Student: What surface does the binder cover on this C-type lectin domain-containing protein from Sar?

Target: MSLSASSVIVSGGGVRSVNQAYTAKEASEIPEGFAKVCRGQGWDTKSTWEKLNKGKSWYGAENGAYIYLNEMDGKWWIDAPSGEGVYIAKGDGSPSPVLSGWTPLDPSYAPVPTLTDTCS

Starting binder: MSEEEREERRRRARELAEEALELVRLLKKEGASREAFVKFYRAYADGEEEEAEEVEGLSEEAKEMIKSIMDKYGEYGQLMRLFLFIIANHL

Modelled complex:
Amino acid sequence: MSLSASSVIVSGGGVRSVNQAYTAKEASEIPEGFAKVCRGQGWDTKSTWEKLNKGKSWYGAENGAYIYLNEMDGKWWIDAPSGEGVYIAKGDGSPSPVLSGWTPLDPSYAPVPTLTDTCS
Amino acid sequence: MSEEEREERRRRARELAEEALELVRLLKKEGASREAFVKFYRAYADGEEEEAEEVEGLSEEAKEMIKSIMDKYGEYGQLMRLFLFIIANHL
Repeated sequence: MSLSASSVIVSGGGVRSVNQAYTAKEASEIPEGFAKVCRGQGWDTKSTWEKLNKGKSWYGAENGAYIYLNEMDGKWWIDAPSGEGVYIAKGDGSPSPVLSGWTPLDPSYAPVPTLTDTCS
Repeated sequence: MSEEEREERRRRARELAEEALELVRLLKKEGASREAFVKFYRAYADGEEEEAEEVEGLSEEAKEMIKSIMDKYGEYGQLMRLFLFIIANHL
């Protein structure tokens, strides 16, 4: 069984609010930005999260930015504190975010970040 | 960015939502699963069109609608995010 990262550092992204340190979170916790998007659309937060994230761990920063695996597209997403999607990267099957291969969801979000992790 | 760009994005989002909900109605009518949609979506997004066409559990009409949506809106990552959220919430 591979180890998942306990923390992840996002660096160098053009959207500075996501350049943060992130710690692992249990699937039972839902990112506040994700919840905000759901409430603004009238979507049930818990059921939406369960369908997209499917019970996987995710990573949260103190400012509210978060990183999660979207099981519908098979990609890791880095979202700003507002819940806006900023960067995506195709997953490699690992329970941890990929460290490279990120693309911006809008050209104005360039450059893409690099990630570093710890497995402790 | 500009107010004009933001209004255009809102217009596209409304168009996508209408098309996605029509797709959901078709998928529900046909008894298609979210899992079948996901298989098709992933294969098509990766450029594996032959693999996508081989997905079972989706009609040809459904496959054409999914492709139409992805072709029309797929260069806009935020719109693809909205598409997936609509599928998750309505299918």

Tutor: Binder helix 5 lies across the target's F34, W43, T48 and L52, while helix 2 meets the loop carrying E71, M72 and D73. Charged residues border this patch. All structures and binding changes here come from computational prediction, not measurement.

Student: What about D46L/A88R? Binder D46, on helix 2, pairs with target K90; A88, on helix 5, touches target K51 and L52.

Tutor: That variant ranks far worse and has no reliable pose. Losing the salt bridge or placing arginine beside K51's positive charge could be responsible.

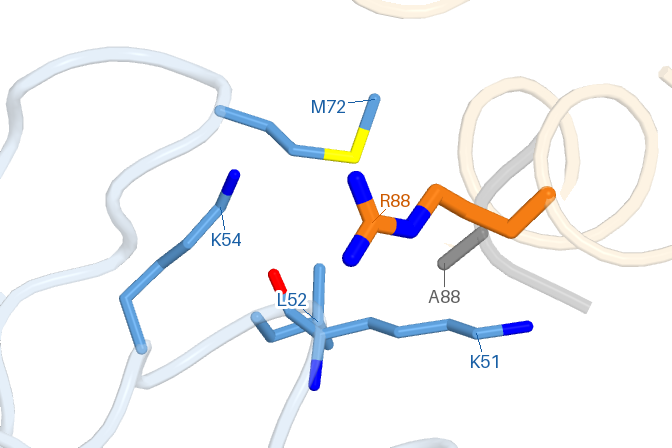
A88R near target K51, L52 and M72, with the old side chain gray, the new one orange and target residues blue. These views use one predicted model apiece and draw its polar contacts as dashes; the description keeps to bonds found in a majority of the models.

Student: And R81K/A88Q? R81, on helix 5, contacts target W77, pairs with D79 and hydrogen-bonds to the G83 backbone.

Tutor: It is expected to be a much weaker binder. Yet lysine keeps those contacts, and glutamine reaches target T48 and M72, while binder F85 loses T48. Perhaps glutamine crowds the helix, or lysine poorly replaces arginine's flat, hydrogen-bonding tip.

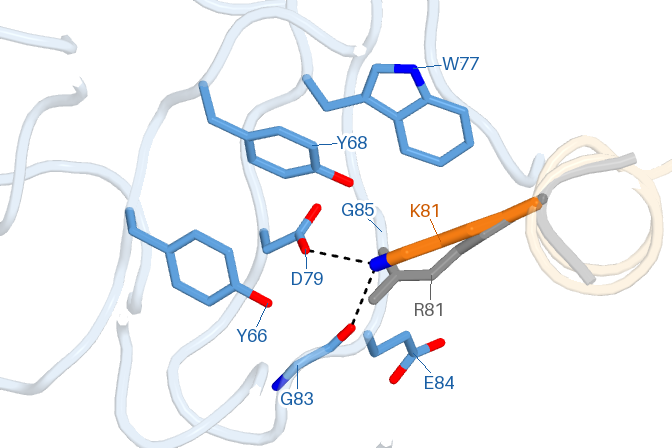
R81K beside target W77, D79 and G83.

Student: What if those same positions become R81H/A88Q?

Tutor: This also ranks far worse, with no dependable pose. Histidine is shorter and mostly uncharged, so it may miss target D79, but the shared A88Q prevents blaming position 81 alone.

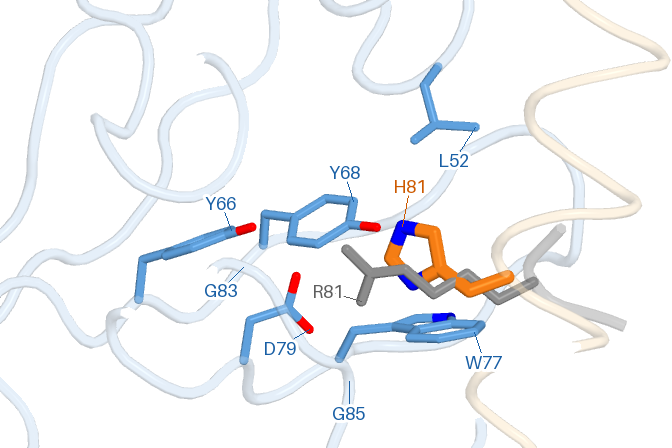
R81H near target W77, D79 and G83.

Student: How does R9H/F85H fare? R9, on helix 1, pairs with target D106, and F85 nestles among target F34, W43, T48 and L52.

Tutor: The pair is predicted to be deleterious. The D106 salt bridge disappears, and H85 keeps its neighbors except T48. A polar ring probably suits this greasy pocket less well.

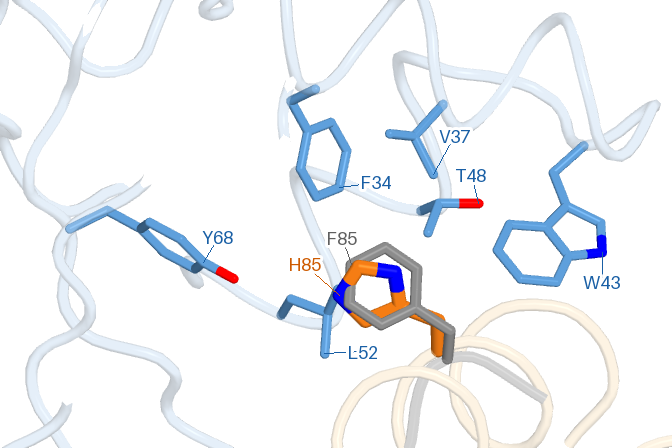
F85H amid target F34, W43, T48 and L52.

Student: Consider R9N/R42N/D46R/L82G. Besides the R9 and D46 salt bridges, this involves helix 2's R42, paired with target E71, and helix 5's L82, against target W43.

Tutor: It is expected to reduce affinity sharply, and no trustworthy pose emerges. The substitutions remove salt-bridge partners, put a positive charge near K90 and strip away hydrophobic cover; any could contribute.

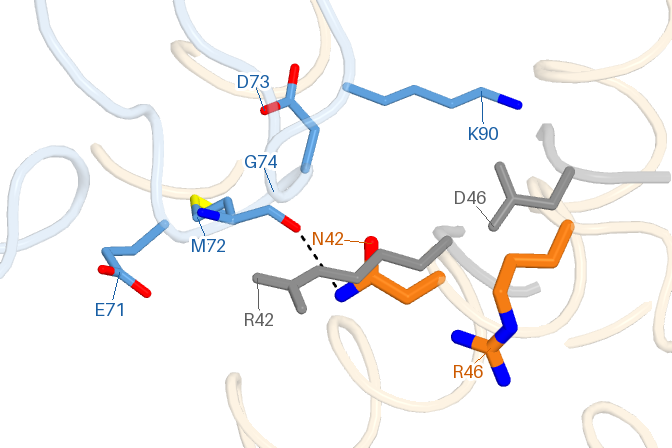
R42N and D46R near target E71, D73 and K90.

Student: What about E35D/G77P? Binder E35, on helix 2, has no lasting contact, and G77, on helix 5, only grazes target W77 and L105.

Tutor: This ranks better and becomes the working design. Proline rests against L105, while D35 brushes target K54. Proline plausibly adds nonpolar contact and stiffens the backbone, though the substitutions aren't separated.

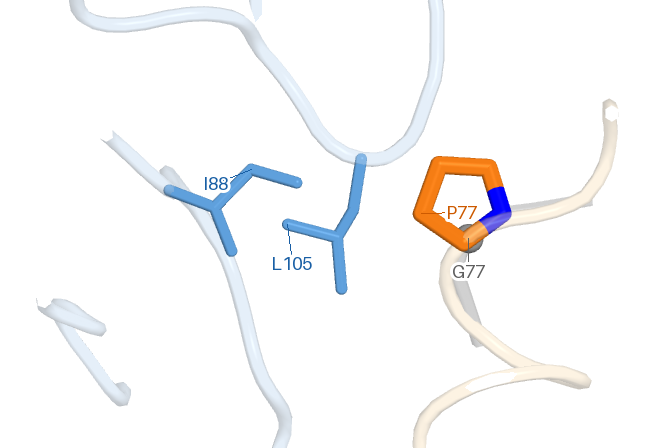
G77P beside target I88 and L105.

Student: Building on that, R42H/I87F? R42 has its salt bridge and a hydrogen bond to target E71's backbone; I87, on helix 5, touches target M72.

Tutor: A much weaker binder is expected. Histidine bonds to M72's backbone instead, and phenylalanine still touches M72. Losing E71 is a likely cost, though the added bulk could matter too.

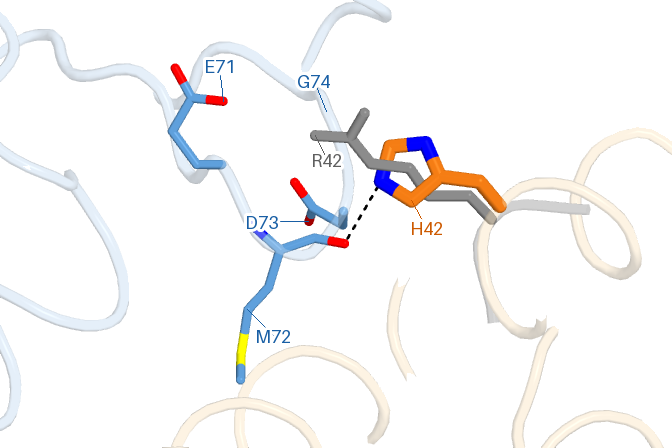
R42H beside target E71, M72 and D73.

Student: And D46Y/L84F? D46 pairs with target K90, and L84, on helix 5, lies against target M72 and D73.

Tutor: It ranks worse. Tyrosine touches K90 and bonds to D73's backbone, but offers no charge. F84 keeps leucine's partners while binder F37 loses M72, suggesting that the larger ring disturbs its neighbors.

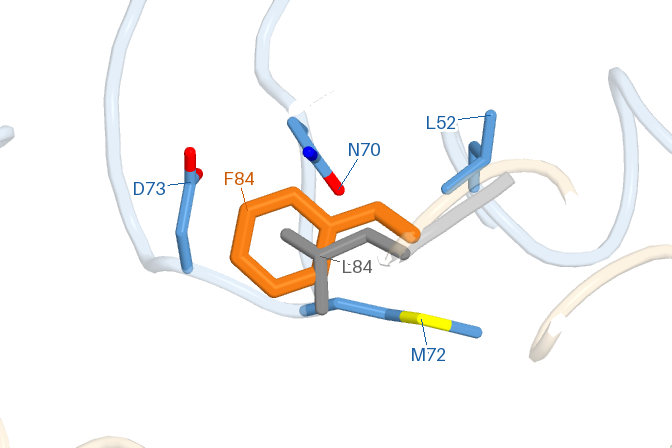
L84F beside target M72 and D73.

Student: What happens with R9Q/F37Q, where R9 pairs with target D106 and helix 2's F37 touches target M72?

Tutor: That is predicted to be strongly deleterious. Neither glutamine holds a lasting contact, so the binder probably misses the charge pair, the hydrophobic contact or both.

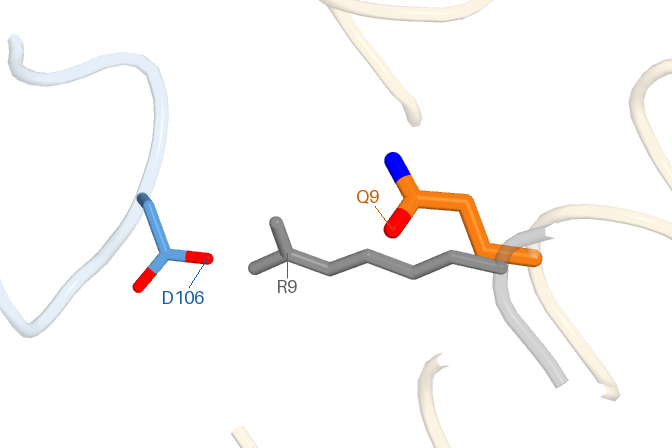
R9Q near target D106.

Student: How about S33T/A88P? Binder S33 is a loop residue without steady contact; A88 touches target L52 and bonds to K51 through its backbone.

Tutor: This is expected to enhance affinity, and the working design takes both. Proline keeps that bond and fits against K51, L52 and M72, while T33 makes no steady contact. Binder D35 now pairs with target K54, and F85 regains T48, lost in the previous working design. A compact ring may seat the helix better than longer side chains.

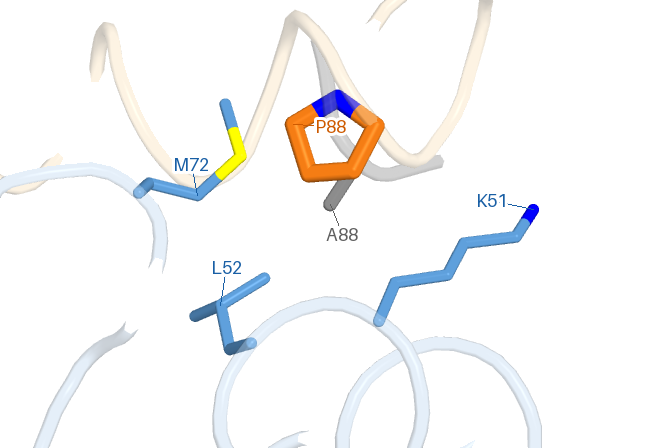
A88P against target K51, L52 and M72.

Student: And R34I/Q78S? Binder R34, on helix 2, touches target M72 and the like-charged K51; Q78, on helix 5, now rests on target L105.

Tutor: It is predicted to be roughly neutral, so the working design stays. Isoleucine keeps M72 without the repulsion, but serine hardly reaches L105, and binder L82 and I87 lose contact. Gains and losses may cancel.

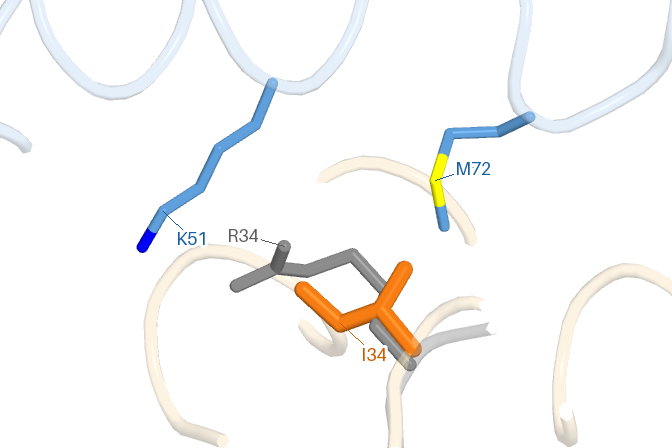
R34I near target K51 and M72.

Student: Consider R34N/P77M/P88W/N89F. R34 and P88 touch target K51 and M72, with P88 also on L52; P77 touches L105; and helix 5's N89 contacts target W43 and hydrogen-bonds to T48.

Tutor: The variant ranks far worse. M77 adds target I88, but N34 loses contact, W88 loses L52 and the K51 hydrogen bond, and F89 cannot bond to T48. The large rings may fit poorly here.

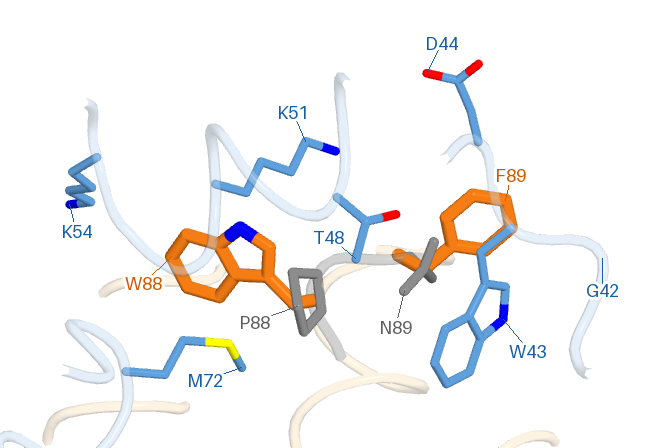
P88W and N89F near target W43, T48, K51 and M72.

Student: What about P77Y/Q78E, with both original residues against target L105?

Tutor: Expect a weaker binder. Tyrosine spreads over target I88, T103 and L105, while glutamate only skims L105. Broader contact may not repay losing proline's rigidity or adding charge beside leucine.

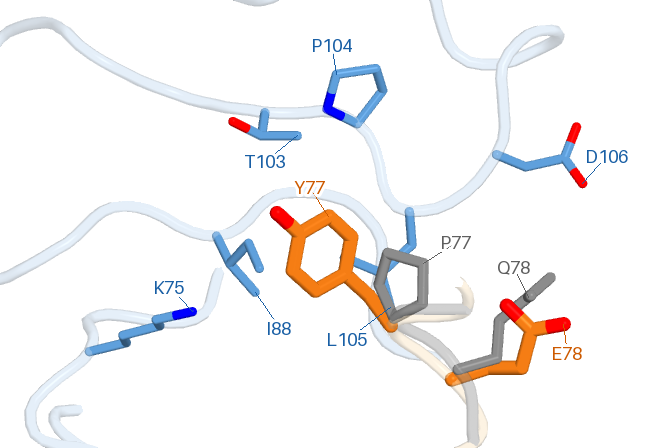
P77Y and Q78E near target I88, T103 and L105.

Student: And E5R/Y41F? E5, on helix 1, has no steady partner; Y41, on helix 2, rests on target D73.

Tutor: It is expected to reduce affinity. R5 pairs with target D106 and F41 keeps D73, though binder L82 loses W43. That loss might matter, but the contacts give no clear explanation.

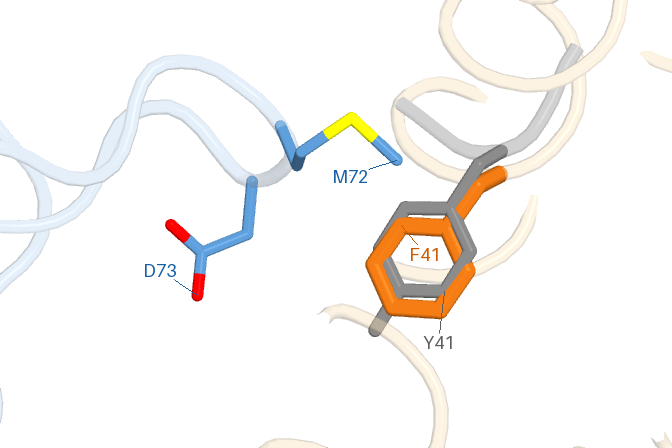
Y41F beside target M72 and D73.

Student: What of Y41F/A45D/Y76F/N89Q? Y41 touches target D73 and N89 meets W43 and T48; helix 2's A45 and loop residue Y76 lack steady contacts.

Tutor: The combination is predicted to be beneficial and becomes the working design. D45 forms a salt bridge with target K75, F41 and Q89 keep their predecessors' partners, and F76 remains without one. The new charge pair is a plausible cause, though it isn't isolated.

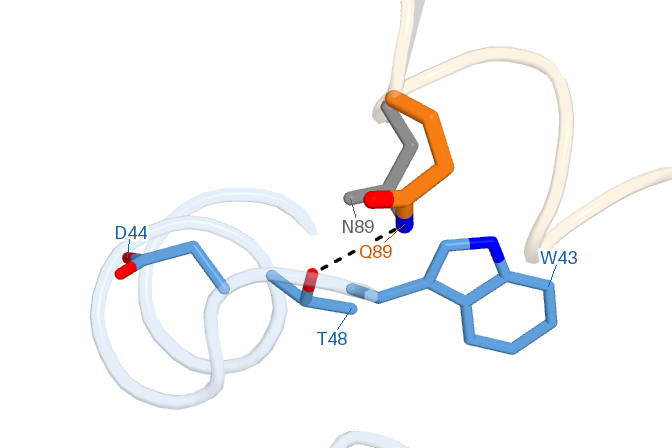
N89Q beside target W43, D44 and T48.

Student: Then Q78S/Q89N? Q78 touches target L105, and Q89 contacts target W43 and T48.

Tutor: It ranks far worse, without a reliable pose, and is dropped. Serine appeared in a neutral variant and asparagine in earlier working designs, so the cause is unclear; shortening both may loosen helix 5.

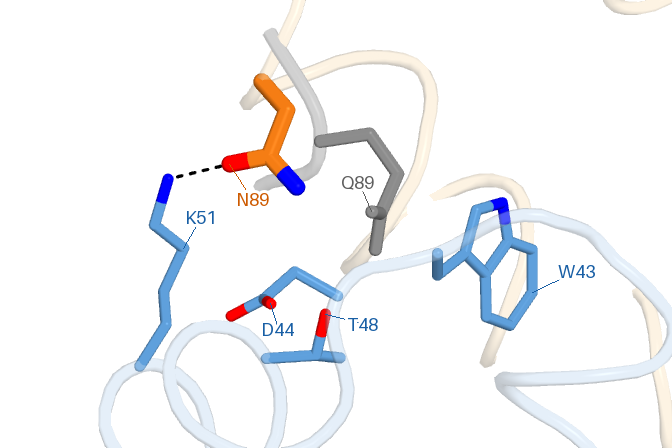
Q89N near target W43, T48 and K51.

Student: Which design comes out best overall?

Tutor: The one carrying S33T/E35D/Y41F/A45D/Y76F/G77P/A88P/N89Q. It ranks far better than the start, with a confidently predicted interface.

Final binder: MSEEEREERRRRARELAEEALELVRLLKKEGATRDAFVKFFRAYDDGEEEEAEEVEGLSEEAKEMIKSIMDKYGEFPQLMRLFLFIIPQHL

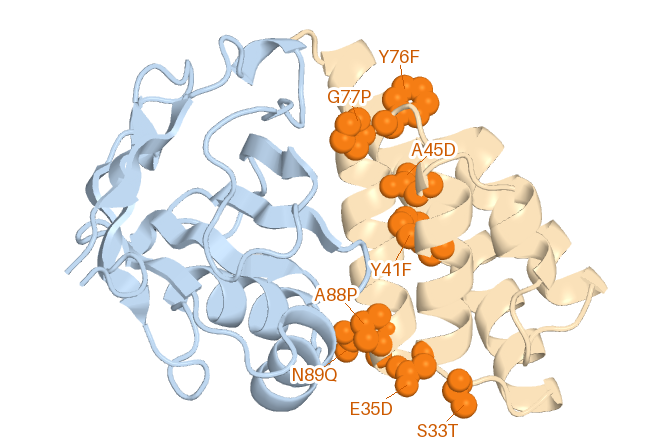
The final complex, with the target pale blue, the binder pale orange and side chains differing from the start as orange spheres.

Student: So what does this target want from a binder?

Tutor: The predictions favor a hydrophobic center: binder F85 among target F34, W43, T48 and L52, L82 on W43, and F37, V38, L84 and I87 around M72. Compact prolines suit binder positions 77 and 88, with glutamine at 78 against target L105 and at 89 bonding to T48.

Around that center, they favor complementary charges: binder R9, R42 and R81 facing target D106, E71 and D79, and binder D35, D45 and D46 facing target K54, K75 and K90.

Because substitutions came in groups, single-position lessons are tentative. Still, the predictions disfavor removing those charge pairs, polar residues at binder 37 or 85, and bulkier side chains at 77, 84, 87 or 88, even when they touch more of the target.